Student: The starting design is an 82-residue minibinder against a bacterial lactate dehydrogenase. How does it sit?

Target: MDVAVVGATGDVGRQICTQLVERRVLPPTSRLQLVGRPDGRSSRATYGLAADLVDAYDEHAPLLDVALDPADVVADVVVVAAGRTAGTRPGESVDRHALAADNAQVFATYADALARHGSGREVVVVVSNPVELGVALLGDALGRHRVIGMGAWLDTLRFRREVAASIGVRRHRVGGFAVGQHGDDLVPLWSTVRIAGLDVAERRAEVARVRGPRTLATYADEIGAAKRALSTAAVQDLAEAFRLVDTWPPDVRLAARPWMTQQSGAKTAAGTASATIDLVETVLDGRDTVVAGQVLLDGEVTLAGAHVHGVLGVPVVLGPEGWTQVLLPALADDEHERLAAVARRITAAVAPWTERGSDEEVTR

Starting binder: MLRRDYPDLEEAREVFQRLKEAFENGTFTKKDYEEMYRLDRILFDLSYDNHHRNRPLYREIRRMLFDLRYLMRRVRRFFRRR

Predicted complex (target, then binder):
């Protein structure tokens, strides 16, 4: 099976391409398309990456091919990692609307190209932010079951690691999901936390111990307070800011640690790439696996008495043709309330781009 | 059978269509499976040999290879579930 990586020479794209080859995810008989833009800087970087990967991995690398025209992208899995990223420079303020507008154009370009010239069977993994916008635009064009965002999977892996650290076990022993938005509107589903080797009573005791007597009703305020405390600490001592993160509950650390890392000017490209490859491998293996991912819903989920018709991070069954079933369990009341509000906010934030973007394409 | 130094894609299309029909009609044999694998290796080698020197031919071969590999996955899935 073949893979294409759109934005192959970005920080995340390079990590995805390198890890796909190094980890031997793709057999030598498959193809990895390295997708860049035709401008001289992008094209040179894309050919350079192809040469670099051959130098490193010729003995087991797949066919490494450069594609500079969106119409040439043909694969079983297409990873969309192109576009601008937030926080590329320390201390720089990010205009989130301008970022969304630029990246909406990237998503629309590949949505149109894949719909017209693609395989007709590709599964698309959205990495570029806003992930929910990408899922909406690509899902509308290609079919919603063939498009999944990786943000909720990365958030889930981070949630499991923070819980595991508080319990004193390795992450692979911890189950649970983080859903909602890939951003501050994430929803850690404490009710879904499981710990291998513990019975129900032991699990409940450990969760109560590490969470404390808190609910998600205060979670947004706790995130805000954590960010303010980190901003103050980081001005004086960056190491102290990172130590401060370690003092918070797992769900606060889940939001605060990646935020502090980004504010410091550091990049988390390897972790993002690894989570992306988990989804790529799931599709390539052809085994149905439960993951958390952003998907375009059409009534599979009911929240606060309303069917959800928009993008939301949720647990899904992912397989060789995309996602097939939503596996959102019964939620605690605080989880339900937060997720319902988050679903409305995501839909409102995406709506200008899905309706107007399509109309503008037709009228122009 | 198939020539590797020039596009003999008509033969490849004929073989692919025969394999596809055999699977759809329920007459797919072990010999068909072996021929399917052989066609895959021939098309891959042709695509690899041409990916720099003849881009239009390369793209056409890759499209055919993609369709063949989709059939191969359907064949493997069907017999795995039996």
């Amino acid at each position: 099976m073949d893979v294409a990586v759109v934005g192959a020479t970005g920080d995340v794209g390079r990590q995805i391409c390198t890890q796909l080859v190094e980890r031997r995810v793709l057999p030598p008989t498959s193809r990895l398309q390295l997708v860049g833009r035709p401008d001289g800087r992008s094209s040179r970087a894309t050919y350079g990456l192809a040469a670099d990967l051959v130098d490193a991995y010729d003995e087991h690398a797949p066919l490494l091919d450069v594609a500079l025209d969106p119409a040439d992208v043909v694969a079983d899995v297409v990873v969309v990692a192109a576009g601008r990223t937030a926080g590329t420079r320390p201390g720089e303020s990010v205009d989130r609307h301008a970022l969304a507008a630029d990246n909406a154009q990237v998503f629309a370009t590949y949505a149109d190209a894949l719909a017209r010239h693609g395989s007709g069977r590709e599964v698309v993994v959205v990495v570029s932010n806003p992930v929910e916008l990408g899922v909406a635009l690509l899902g509308d064009a290609l079919g919603r079951h063939r498009v999944i965002g990786m943000g909720a999977w990365l958030d889930t892996l981070r949630f499991r690691r923070e819980v595991a650290a508080s319990i004193g076990v390795r992450r692979h022993r911890v189950g649970g999901f983080a859903v909602g938005q890939h951003g501050d509107d994430l929803v850690p589903l404490w009710s879904t936390v499981r710990i291998a080797g513990l019975d129900v009573a032991e699990r409940r005791a450990e969760v109560a111990r590490v969470r404390g007597p808190r609910t998600l009703a205060t979670y947004a305020d706790e995130i805000g307070a954590a960010k303010r405390a980190l901003s103050t600490a980081a001005v004086q001592d960056l190491a102290e800011a990172f130590r401060l993160v370690d003092t918070w509950p797992p769900d606060v650390r889940l939001a605060a640690r990646p935020w502090m890392t980004q504010q410091s000017g550091a990049k988390t490209a390897a972790g993002t790439a690894s989570a992306t490859i988990d989804l790529v491998e799931t599709v390539l293996d052809g085994r149905d696996t439960v993951v958390a991912g952003q998907v375009l819903l059409d009534g599979e989920v009911t929240l606060a008495g309303a069917h959800v018709h928009g993008v939301l991070g949720v647990p899904v069954v992912l397989g060789p043709e995309g996602w097939t079933q939503v596996l959102l369990p019964a939620l605690a009341d605080d989880e339900h309330e937060r997720l319902a509000a988050v679903a409305r906010r995501i839909t409102a934030a995406v709506a200008p781009w899905t309706e107007r973007g399509s109309d503008e394409e037709v009228t122009r | 059978m198939l020539r590797r130094d020039y596009p003999d894609l008509e033969e490849a299309r004929e073989v692919f269509q025969r394999l596809k029909e055999a699977f759809e009609n329920g007459t797919f044999t072990k010999k068909d499976y072996e021929e399917m694998y052989r066609l895959d290796r021939i098309l891959f080698d042709l695509s690899y040999d041409n990916h720099h020197r003849n881009r239009p031919l390369y793209r056409e071969i890759r499209r055919m290879l993609f369709d063949l590999r989709y059939l191969m996955r359907r064949v493997r899935r069907f017999f795995r579930r039996r």

Tutor: Helix 2 rests on target T29 and L63, while helix 3 pairs charges with target D2, D65, D72, D76 and R121. Every structure and binding effect here is computed, not measured.

Student: What does Y58→H + D67→Q + R73→L do? Binder Y58 hydrogen-bonds to target R31 and D65, while D67 and R73 form salt bridges with target R121 and D76, respectively.

Tutor: The modelled interaction gets much weaker, and no reliable pose emerges. Losing several polar links probably hurts, but the blame can't be divided.

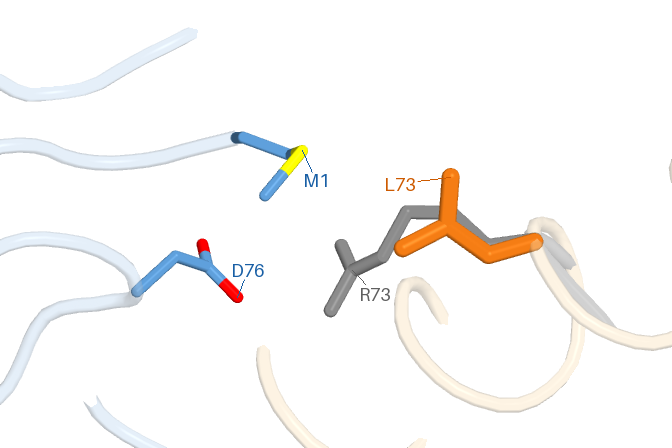
R73→L overlaid on the earlier pose near target M1 and D76, with the old side chain gray, the new one orange and target residues blue. Only one of the repeated predictions is pictured each time, with dashes for its possible hydrogen bonds; the text goes by what most predictions agree on, which may be fewer bonds.

Student: And R55→Y + F66→Y + R73→F? The arginines pair with target D65 and D76, and F66 lies against target A75, D76, S119 and R121.

Tutor: This gives a far weaker modelled interaction than the start, with placement uncertain. Neutral rings can't form the arginines' salt bridges, which may be why.

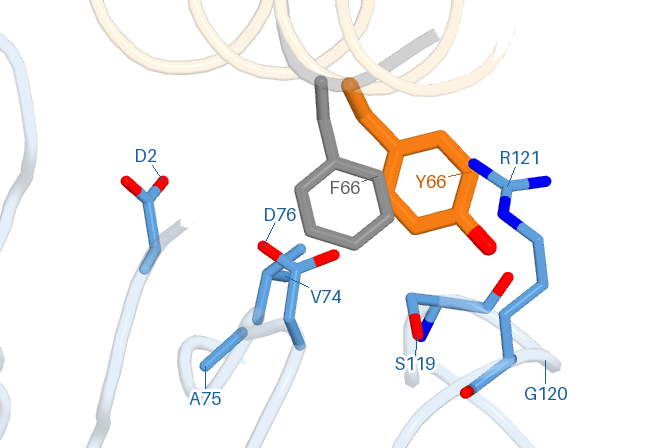
F66→Y overlaid on the earlier pose, among target D2, V74, A75, D76, S119, G120 and R121.

Student: What about F66→R alone, at that same patch?

Tutor: The modelled interaction gets stronger, making this the current lead. R66 touches target V74 and S119, but sits near the like charge of target R121, and binder R63 and D67 lose polar links. The contacts don't readily explain the gain.

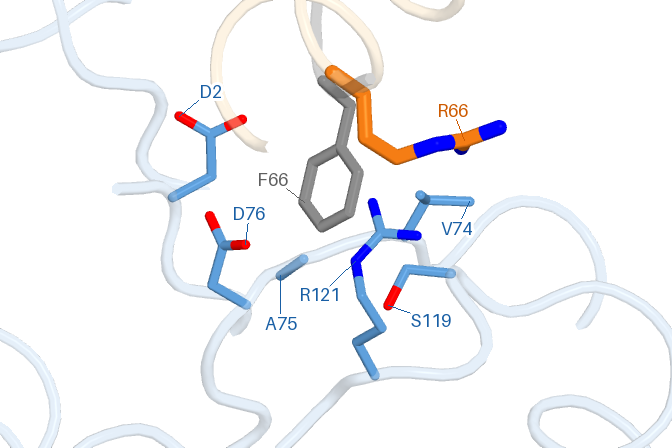
F66→R beside target D2, V74, A75, D76, S119 and R121.

Student: Next is R62→W + M64→L. Binder R62 pairs with target D2 and presses against target R31, also positive; M64 makes no lasting contact.

Tutor: The modelled interaction strengthens, and both join the current lead. W62 hydrogen-bonds to target D2 and covers target R31, L63 and V74. A broad neutral ring plausibly relieves repulsion and adds packing, though M64→L may contribute.

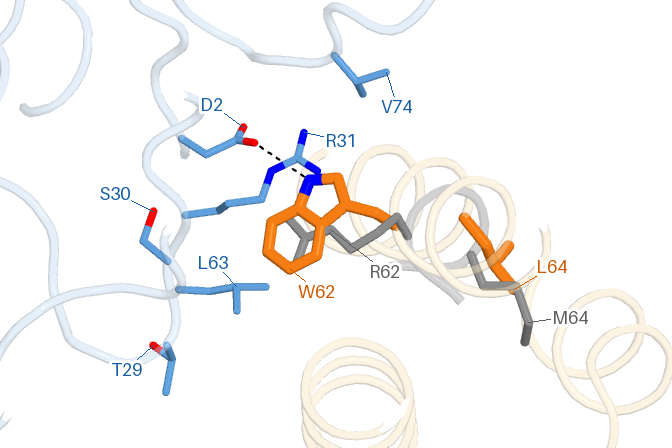
R62→W + M64→L, with target D2, T29, S30, R31, L63 and V74.

Student: How about Y48→K + R59→K + W62→Y? Y48 touches target L63, R59 pairs with target D72, and W62 sits as you describe.

Tutor: Here the modelled interaction gets weaker, so the current lead stays. Both lysines keep the old partners, but Y62 doesn't reach target L63. Less aromatic cover over that leucine, from positions 48 and 62, may be the cost.

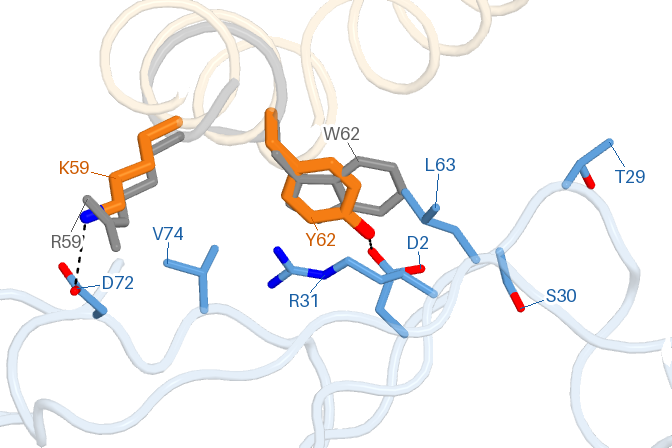
W62→Y + R59→K, with target residues including D2, R31, L63, D72 and V74.

Student: And F44→L + R69→H? F44 rests on target T29 and L63, and R69 hydrogen-bonds to the backbone of target T29.

Tutor: The result is a much weaker modelled interaction. L44 loses target L63, H69 switches to the backbone of target M1, and binder R55, Y58 and W62 each lose a hydrogen bond. The shorter side chains may shift the binder, and new links to target E122 and E321 apparently don't compensate.

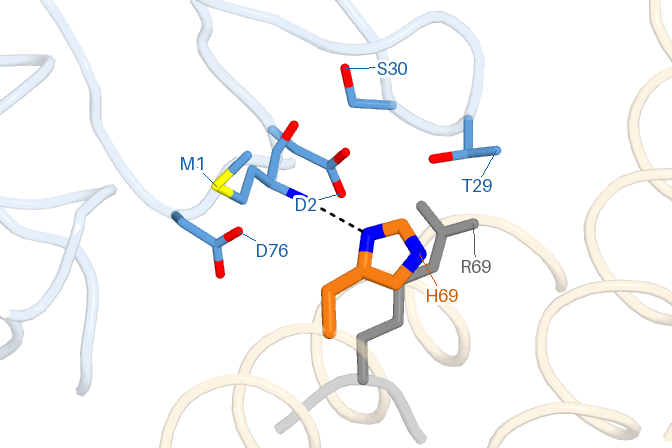
R69→H near target M1, D2, T29, S30 and D76.

Student: What happens with R3→E + F44→Y + H51→Q? R3 has no stable target partner, while F44 and H51 both touch target L63.

Tutor: The modelled interaction gets stronger, and all three enter the current lead. Y44 keeps the ring's contacts, and Q51 hydrogen-bonds to target D65 and the backbone of target L64. An amide suits such polar groups on a strand, though its effect isn't isolated. Meanwhile, W62 loses target D2.

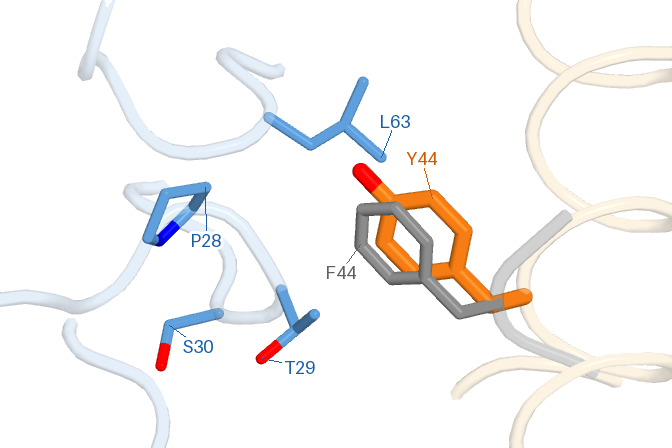
F44→Y beside target P28, T29, S30 and L63.

Student: What about R59→K by itself, at the salt bridge with target D72?

Tutor: It strengthens the modelled interaction and is carried forward. K59 keeps the bridge, Y44 gains a hydrogen bond to the backbone of target P28, and Q51 and Y58 settle against target L63, although Q51 and R55 each lose a hydrogen bond. The shorter lysine may allow a better fit. That suggests the other replacements caused the loss when it came with Y48→K + W62→Y.

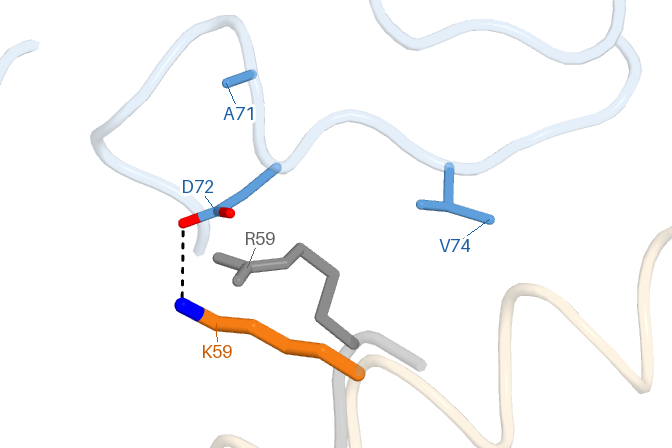
R59→K near target A71, D72 and V74.

Student: And R69→P? R69 now links to target D2 and the backbone of target T29.

Tutor: The modelled interaction weakens sharply, leaving no dependable pose. Proline can make neither link and probably distorts helix 3.

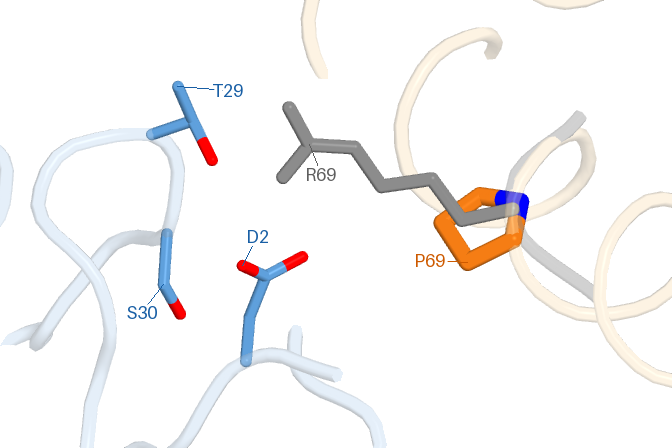
R69→P overlaid on the earlier pose, near target D2, T29 and S30.

Student: Does V15→I matter? V15 is in helix 1, without regular target contact.

Tutor: The modelled interaction is about the same, so valine stays. I15 also lacks a target partner, which likely explains why.

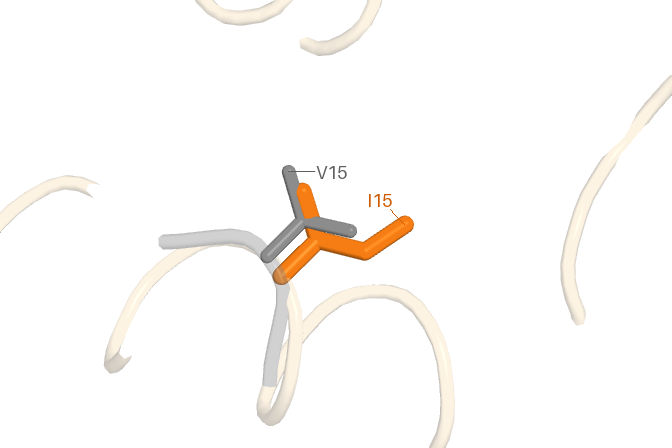
V15→I, with no target residue close enough to draw.

Student: What of L2→D + R41→V + F78→Y? None of these binder residues consistently touches the target.

Tutor: They leave the modelled interaction essentially unchanged and aren't kept. The new side chains don't engage the target either, so their chemistry seems to matter little.

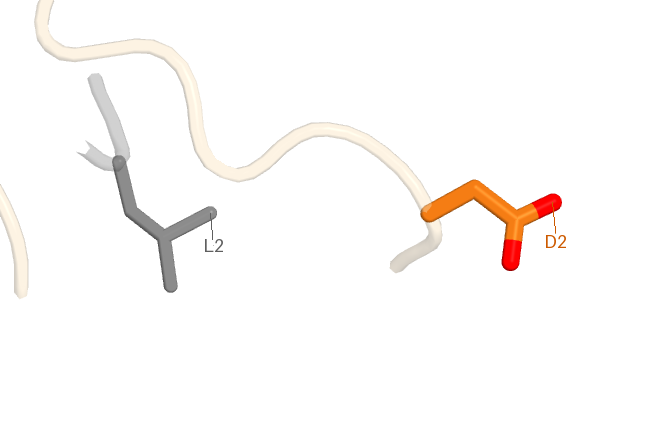
Binder L2→D, with the old binder overlaid on the new pose and no target residue nearby.

Student: Then Q51→Y + W62→T + Y70→D? Q51 contacts target L63 and L64, W62 covers target R31 and L63, and Y70 leans on target R121.

Tutor: The modelled interaction gets far weaker, with no trustworthy placement. Threonine and aspartate presumably can't replace the rings' packing, and tyrosine may not reproduce glutamine's backbone hydrogen bond.

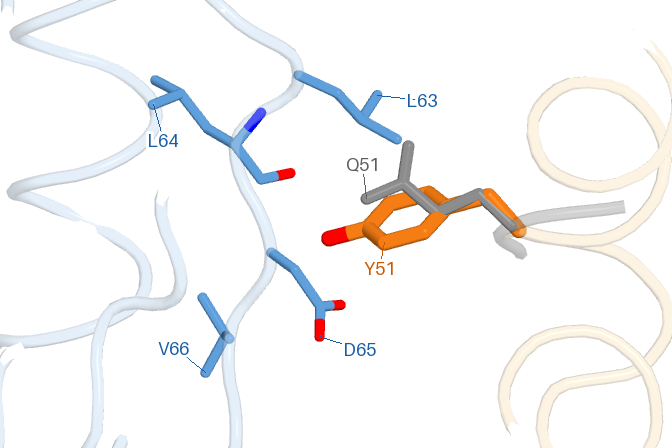
Q51→Y overlaid on the earlier pose, along target L63, L64, D65 and V66.

Student: How does Y58→E + D67→S + R73→F fare? Y58 contacts target R31, L63 and D65. D67 again pairs with target R121, and R73 meets target M1 and D76.

Tutor: A much weaker modelled interaction follows, and the pose is unresolved. Both salt bridges become impossible, and E58 might be repelled by target D65.

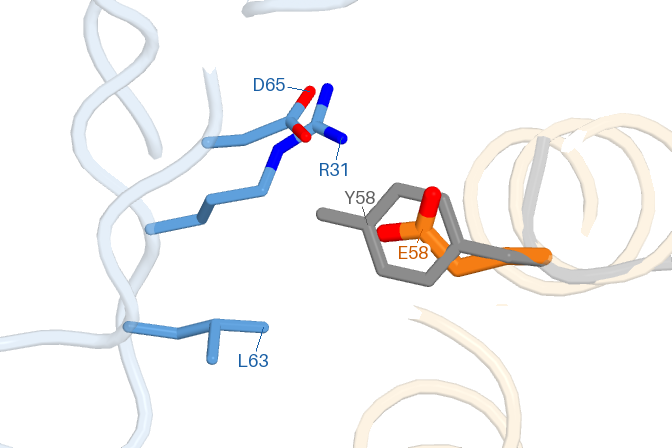
Y58→E overlaid on the earlier pose, near target R31, L63 and D65.

Student: And D49→K + H52→Q? Neither binder residue holds a contact with the target.

Tutor: The modelled interaction holds roughly level, and the current lead stands. Neither new residue finds a partner, probably why even a charge reversal is tolerated.

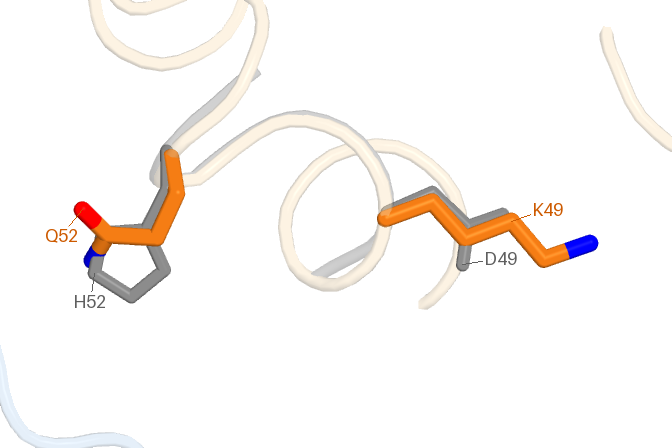
D49→K + H52→Q, with no target residue within drawing range.

Student: What about R55→Y + Y58→T + R77→P? R55 and Y58 both engage target D65, while R77 only grazes target P320 and E321.

Tutor: The modelled interaction gets much weaker, and the binder has no clear position. Disrupted links to target D65, a proline in helix 3, or both could be responsible.

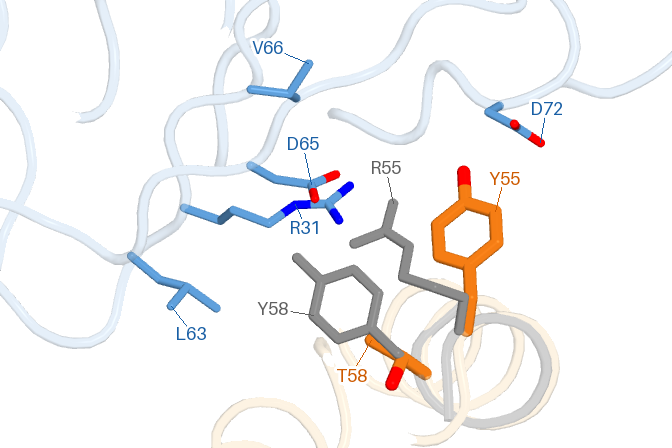
R55→Y + Y58→T overlaid on the earlier pose, near target R31, L63, D65, V66 and D72.

Student: Which design is best overall?

Tutor: The one carrying R3→E + F44→Y + H51→Q + R59→K + R62→W + M64→L + F66→R. Its modelled interaction is far stronger than the start's, and its interface is confidently predicted.

Final binder: MLERDYPDLEEAREVFQRLKEAFENGTFTKKDYEEMYRLDRILYDLSYDNQHRNRPLYKEIWRLLRDLRYLMRRVRRFFRRR

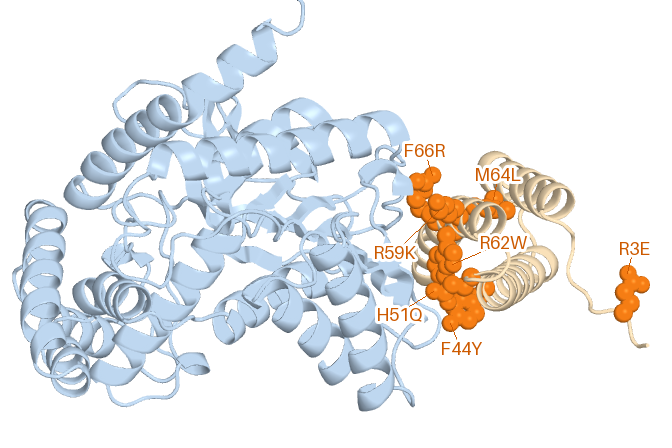
The final complex, with the target pale blue, the binder pale orange and side chains that differ from the start as orange spheres.

Student: So what does this target want from a binder?

Tutor: The predictions favor aromatic rings at binder positions 44, 48, 58 and 62 around target L63, with tryptophan at 62 also covering target R31, and glutamine at 51 reaching the strand backbone. They favor positive side chains facing the target's aspartates: binder R55, K59, R69 and R73 meet target D65, D72, D2 and D76, respectively. Binder D67 and Y70 engage target R121.

Lysine at 59 and arginine at 66 each improve the prediction as single replacements, while most other preferences are inferred from grouped ones. The predictions argue against shrinking the central rings, removing the salt bridges or putting proline in helix 3, and variants confined to positions off the interface change little.